Fitting a minibinder to a DUF317 domain

A surface that mixes greasy side chains with hydroxyls, charges and exposed backbone poses a chemical problem: a binder must cover the nonpolar parts without leaving buried polar groups short of partners. The target here, a DUF317 domain-containing protein from Halovenus, has such a surface spread across helices, strands and loops. All structures and outcomes below are model predictions, untested by experiment.

Target sequence: MSTHSTENAGAARLPDVVPFELTHATQLSWELGTRVVDDEEATVHSSWEHGTTAWTLTIHDVTSNTVVFCLRTPVDRERFYGATNGEAESALDALGEDASWQRTN

Starting design, a helical minibinder of 72 residues: SPLKEKIEDHIRQIKKLIEEKGEDLDEDLLEYAYAQYELLQKVVEKSDEFSEEEKKELIESLKDFKEFLEQQ

A model of the two together, with the target as the first chain:
Amino acid sequence: MSTHSTENAGAARLPDVVPFELTHATQLSWELGTRVVDDEEATVHSSWEHGTTAWTLTIHDVTSNTVVFCLRTPVDRERFYGATNGEAESALDALGEDASWQRTN
Amino acid sequence: SPLKEKIEDHIRQIKKLIEEKGEDLDEDLLEYAYAQYELLQKVVEKSDEFSEEEKKELIESLKDFKEFLEQQ
């Protein structure tokens, strides 16, 4: 019998360096994510950098009910994840408690 | 337009997540779905990348998506 374990694609998956999970999040395409965060009405809530890697995370307030995370990889690629305000609050708590992540704004 | 296809894909992804939950659908996922509808509506409204025909199709897709959410 095969013991292979396969995770389904399609759900948002965050790298291990990120100290939180987004249980309902979906990953936005790069095309959609860039338009959403570059909109003049969107604002940067906070910017964070990982102290021992080149990972960075920017949290954008994009509507009254929607936050978009922009995770930048060490090779300078952007990944966009949508989240509710409640999920964003939990993520901010985890970031603030993790010694490896520092706010840069 | 590539952006139009990405918007349509995003709608399908969220609808699939909701449909997979069935009776287990929770309020947090539905709240997320409404938030994503609002985000997409803003992108369609403000973008100048769509032809008039594409914009009409996107508005109809968003209307169908909102009606889907209202039935959950």

Every substitution is in the binder. Each variant is built on and compared with the incumbent, the best design so far.

What does K6Q do to the first helix, where the binder's Lys6 lies against the target's Ser29 and Glu31? The modelled interaction gets weaker. Gln6 keeps these neighbors and adds a hydrogen bond to Ser29, while the binder's Tyr32 loses touch with the target's Ala25. These small shifts do not clearly explain the decline.

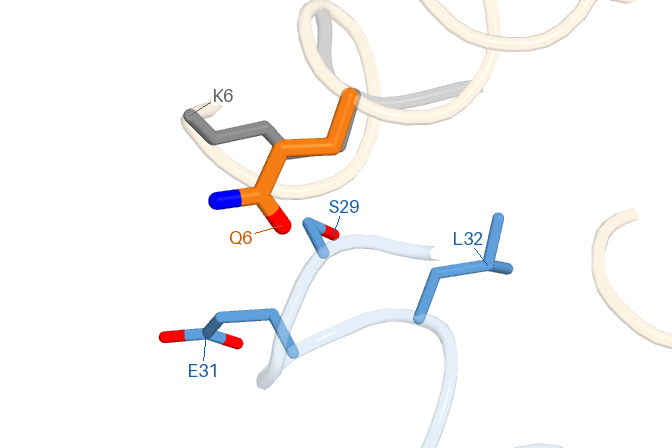
K6Q beside the target's Ser29, Glu31 and Leu32, with the old side chain gray, the new one orange and target residues blue. Here and below, any dashes link polar atoms that lie close in one sampled model; only those that persist from model to model count as bonds in the text.

How does Q36H fare in the second helix, where Gln36 only grazes the target's Thr26, Leu28, Thr66 and Gly82? It is expected to hurt. His36 rests on Gly82, but the binder's Glu38 loses its packing on the target's Thr63 and its hydrogen bond to Asn65. The rigid ring may fit less easily than a flexible amide.

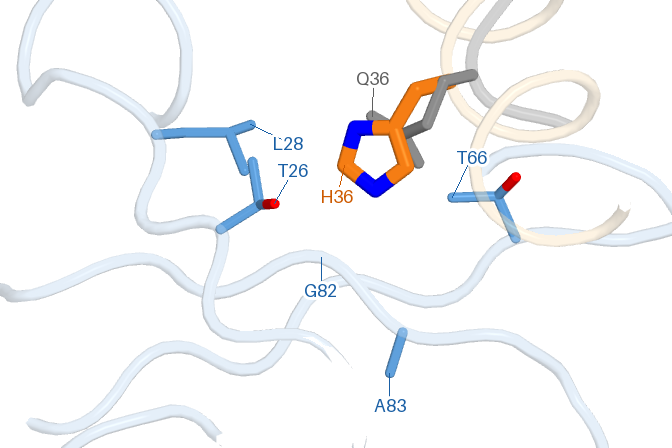
Q36H among the target's Thr26, Leu28, Thr66 and Gly82.

Next door, the backbone of the binder's Ala35 hydrogen-bonds to the target's Thr66. What follows from A35Q? The modelled interaction is essentially unchanged. Gln35 packs on the target's Asn65 and bonds to its backbone, while the binder's Glu38 gives up its own bond to that residue. The gains and losses seem to cancel.

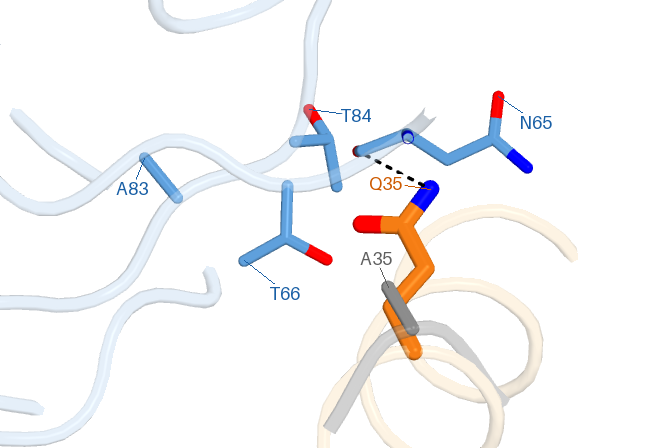
A35Q near the target's Asn65 and Thr66.

The binder's Tyr32 lies across the target's His24 to Thr26 and Gly82 to Thr84, hydrogen-bonding to Thr26, while Ala35 bonds to the target's Thr66. What happens with Y32F/A35L? This variant is expected to be a much weaker binder. Phe32 retains much of the packing but has no hydroxyl for Thr26, and Leu35 leans on the target's Asn65, which loses its bond to the binder's Glu38. Nonpolar groups may suit this polar patch poorly, though neither substitution can be blamed alone.

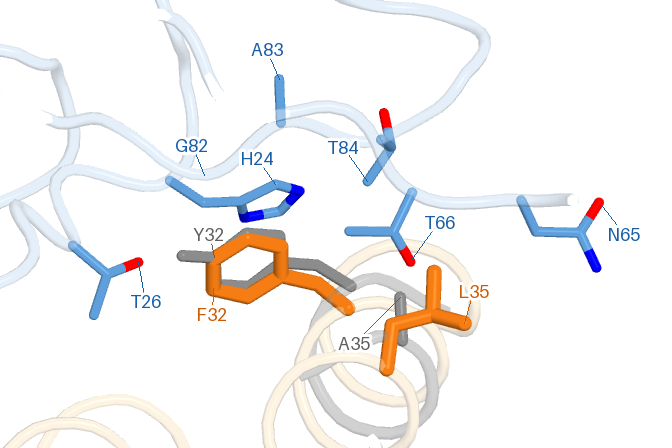
Y32F/A35L with the target's His24, Thr26, Asn65, Thr66 and Thr84.

What about Y32N, which puts a short amide in place of that same ring and its bonds to the target's Thr26? The modelled interaction gets stronger, and this variant becomes the incumbent. Asn32 still touches the target's His24 and now hydrogen-bonds to Glu87 and the backbone of Gly82. The binder's Gln36 also bonds to Gly82, and Ala35 packs on the target's Thr66. The smaller residue probably lets the helix settle against the strands, with well-placed polar bonds outweighing lost packing.

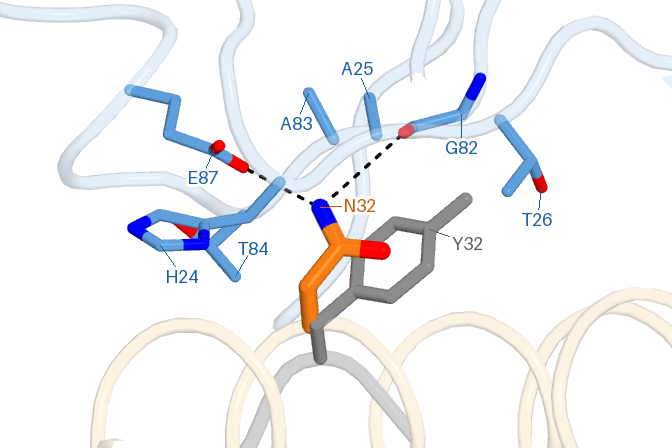
Y32N among the target's His24, Thr26, Gly82 and Glu87.

With Asn32 in place, how does L29A/S47A turn out, given that the binder's Leu29 touches the target's His24 and its Ser47, in a loop, has no lasting contact? The pair is expected to hurt badly. No reliable bound arrangement emerges, so there are no new contacts to read, and this variant alone cannot show which substitution is responsible.

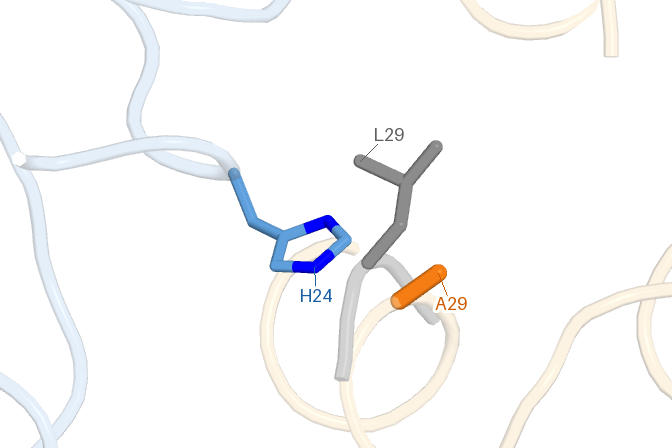
The L29A substitution beside the target's His24.

The binder's Leu3 packs on the target's Leu32 and Arg35, and its Gln13 brushes Thr26 and Gln27. What comes of L3E/Q13L? The modelled interaction gets far weaker. Glu3 hardly reaches Arg35 despite the opposite charge, and Leu13 meets the target's Ala9 and Gly10. Losing nonpolar cover for the target helix is a plausible cause, but the two substitutions are not tested separately.

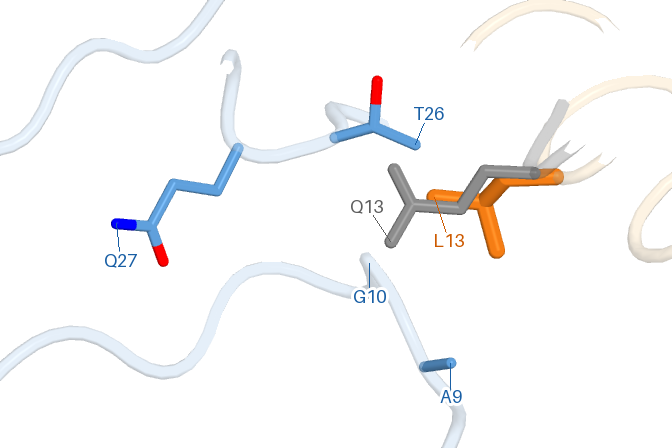
Q13L with the target's Ala9, Gly10, Thr26 and Gln27.

How does L29M/L39R compare, when the binder's Leu29 touches the target's His24 and its Leu39 sits on Val36 and Thr66? A much weaker binder is expected. Met29 keeps the His24 contact, and Arg39 hydrogen-bonds to the target's Thr66 and the backbone of Val67 and Ala83, while the binder's Gln36 loses its bond to Gly82. Burying a charge among valines may cost more than the new bonds repay, although Met29 could also contribute.

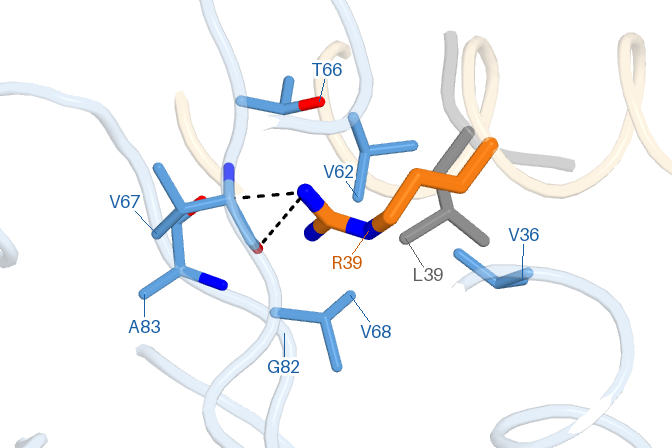
L39R among the target's Val36, Val62, Thr66, Val67 and Ala83.

What does S47A do by itself, at a binder loop position with no steady hold on the target? It is expected to hurt severely, and again the binder finds no dependable placement. This substitution could therefore account for the earlier result with L29A/S47A. Interface contacts offer no explanation, but the serine hydroxyl may help shape the binder's own loop.

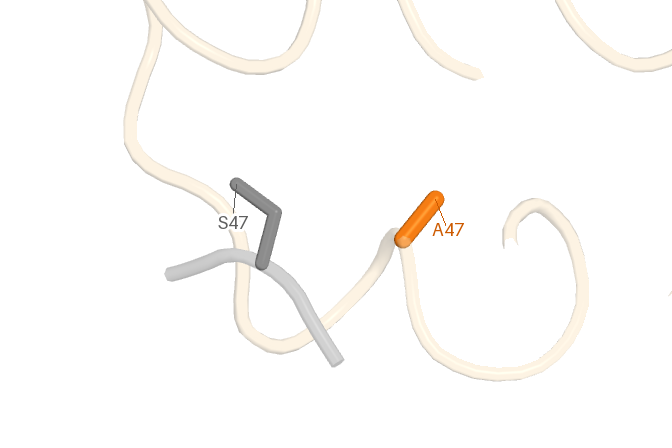
S47A laid onto the incumbent's pose, with no target residue near enough to draw.

The binder's Lys46 forms salt bridges with the target's Asp39 and Glu41. What is the effect of K46N? The modelled interaction holds about level. Asn46 hydrogen-bonds to Asp39, and the binder's Lys42 loses its bond to the backbone of the target's Val62. Salt bridges at an interface's edge compete with water, which may be why a neutral partner serves about as well.

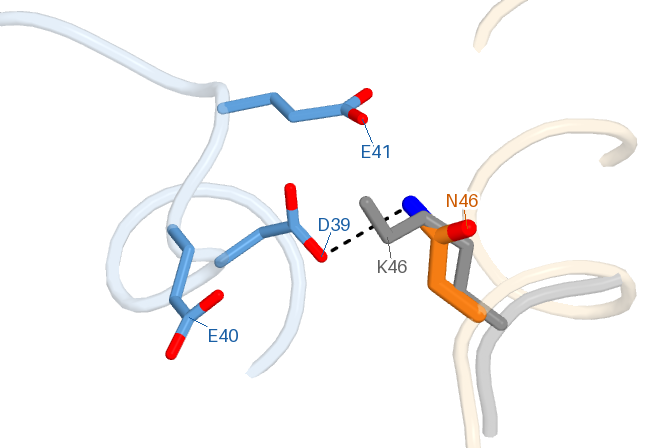
K46N near the target's Asp39 and Glu41.

And K6E, which reverses the charge of the binder's lysine lying against the target's Ser29 and Glu31? It is expected neither to help nor to hurt. Glu6 keeps both contacts and hydrogen-bonds to Ser29, much as Gln6 did. Since glutamate is tolerated, the loss of positive charge is an unlikely explanation for the K6Q result.

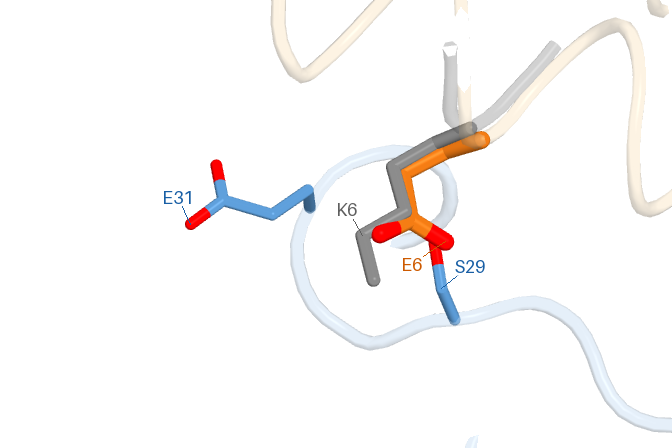
K6E beside the target's Ser29 and Glu31.

The binder's Asp28 and Asn32 both touch the target's His24, and Asn32 bonds to Gly82 and Glu87. Where does D28N/N32H leave things? Predicted binding stays much the same. Asn28 only skims His24, while His32 hydrogen-bonds to the target's Thr26 and the backbone of His24, and the binder's Gln36 releases Gly82. One set of polar partners seems to stand in for another.

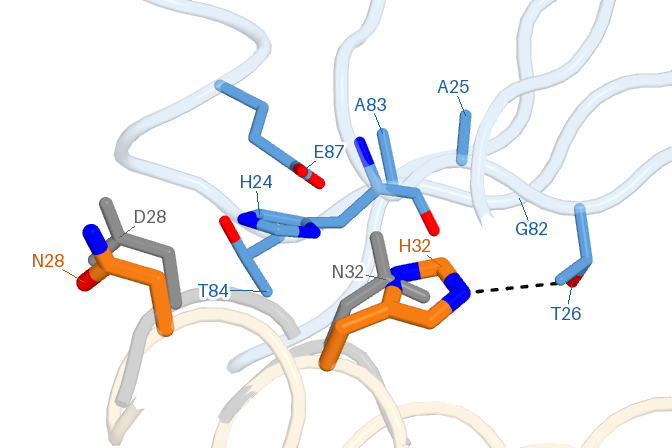
D28N/N32H with the target's His24, Thr26, Gly82 and Glu87.

What results from I7L, an exchange of isomers where the binder's Ile7 makes only glancing contact with the target's Leu32? The modelled interaction gets much weaker, with no trustworthy complex predicted. So light a contact does not explain this. Isoleucine's branching may matter to how the binder's own helices pack.

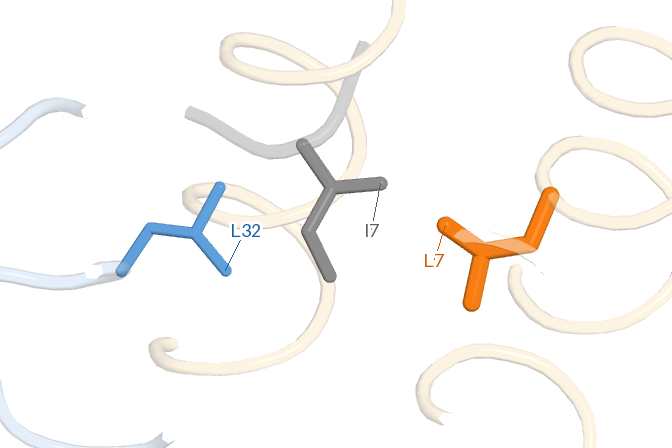
I7L laid onto the incumbent's pose, near the target's Leu32.

What does N32K bring, replacing the binder's amide that bonds to the target's Gly82 and Glu87 with a positive side chain? It is expected to hurt greatly, and the binding mode becomes uncertain. Although lysine could in principle pair with Glu87, it may be too long, or too costly to strip of water, for this spot.

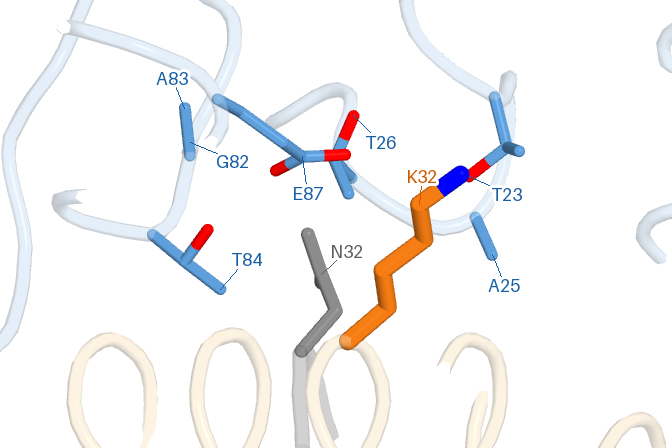
N32K among the target's Thr26, Gly82, Thr84 and Glu87.

In the third helix, the binder's Ser61 has no regular contact with the target. How does S61D perform? The modelled interaction shows no real change. Asp61 also stays clear of the target, which probably explains the tolerance, even though the binder's Ala35 and Leu39 lose contacts with the target's Thr66.

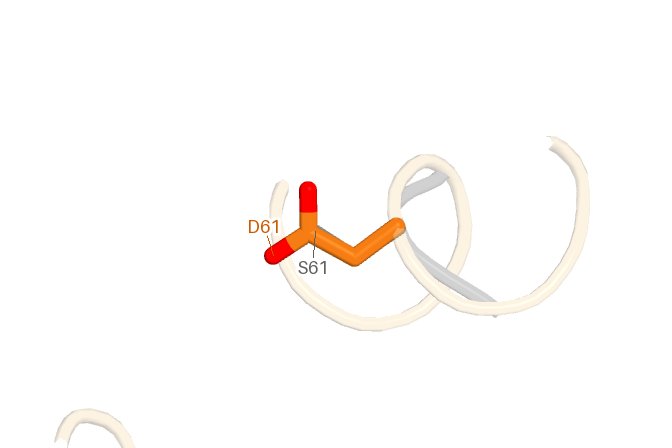
S61D, with no target residue near enough to draw.

The binder's His10 rests on the target's Leu28 and Leu32. What is the outcome of H10T? The variant is expected to be a far weaker binder, with no convincing docked position. Threonine is probably too short to cover the leucines as the ring does, and its branching is less favorable in a helix.

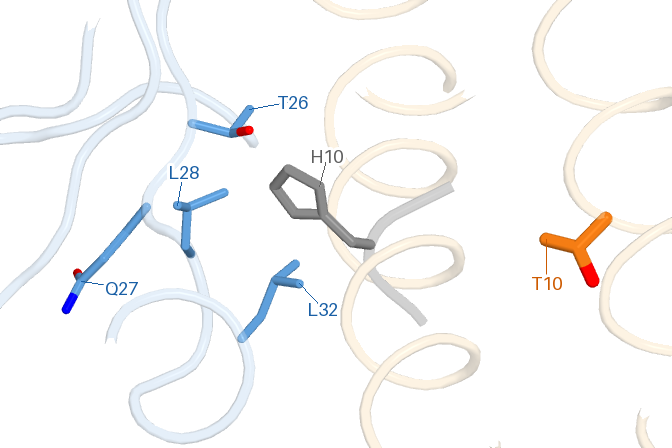
H10T laid onto the incumbent's pose, near the target's Thr26, Leu28 and Leu32.

What about L29A/L39I, which changes the binder's Leu29, against the target's His24, and its Leu39, against Val36 and Thr66? The pair is expected to help, and the variant becomes the incumbent. Ala29 still touches His24, and Ile39 packs on the target's Gly82. In the first helix, Lys6 and Ile7 now pack on the target's Leu32, and His10 reaches Thr26. The binder appears to reseat itself more snugly, but the credit cannot be divided between the substitutions.

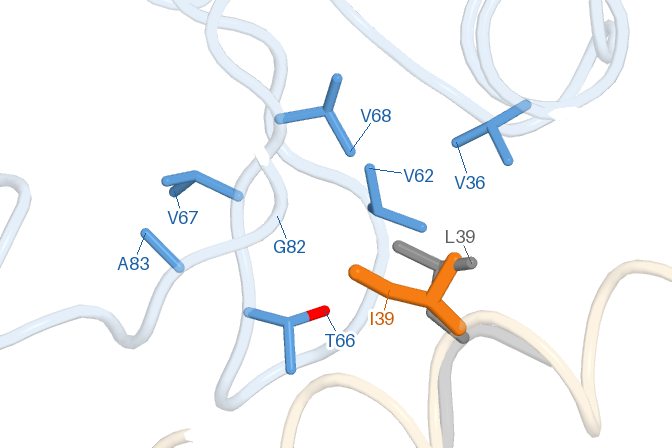
L39I among the target's Val36, Thr66 and Gly82.

On this background, how does N32E fare, putting a carboxylate where the binder's Asn32 bonds to the target's Gly82 and Glu87? The modelled interaction gets weaker. Glu32 packs on the target's His24 and Ala25 but loses those hydrogen bonds and sits close to Glu87, so repulsion between like charges is a likely contributor.

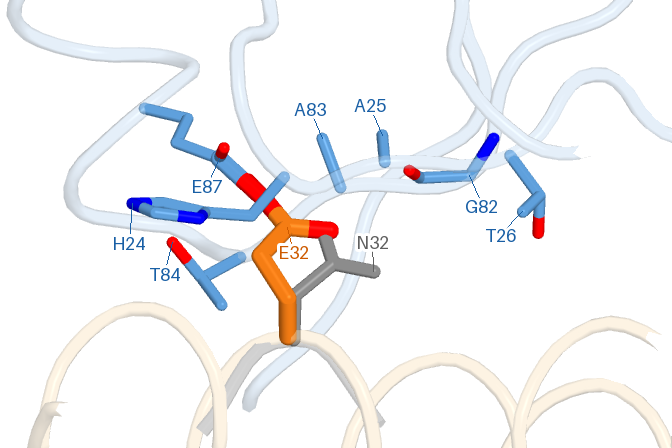
N32E with the target's His24, Ala25, Gly82 and Glu87.

The best design overall carries L29A/Y32N/L39I. It is expected to be a much stronger binder than the starting design, and its interface is predicted with confidence.

Final sequence: SPLKEKIEDHIRQIKKLIEEKGEDLDEDALENAYAQYEILQKVVEKSDEFSEEEKKELIESLKDFKEFLEQQ

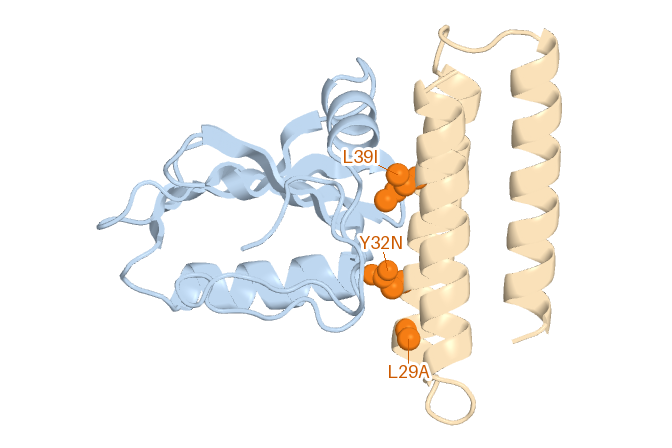
The final complex, with the target pale blue, the binder pale orange and side chains that differ from the start as orange spheres.

Against this target, the predictions favor a neutral hydrogen-bonding residue at binder position 32, especially asparagine, facing the target's Gly82 and Glu87. They favor glutamine at binder position 36 for the Gly82 backbone and a nonpolar residue at 39, with isoleucine there doing well alongside Ala29. The binder's Leu3, Ile7, His10 and Leu40 cover the target's helical face around Leu28, Leu32 and Arg35. Polar residues complete the interface: the binder's Glu38 meets the target's Thr63 and Asn65, Lys42 and Lys46 meet Glu41, and Glu49 meets Arg35.

Binder positions 46 and 61 accept the polar replacements tried, and position 6 accepts glutamate but not glutamine. The predictions argue against either charge at 32, a shortened His10, histidine at 36 and, less certainly, charges at 3 and 39. They also favor keeping Ile7 and Ser47, where even conservative substitutions leave the modelled complex without a dependable shape.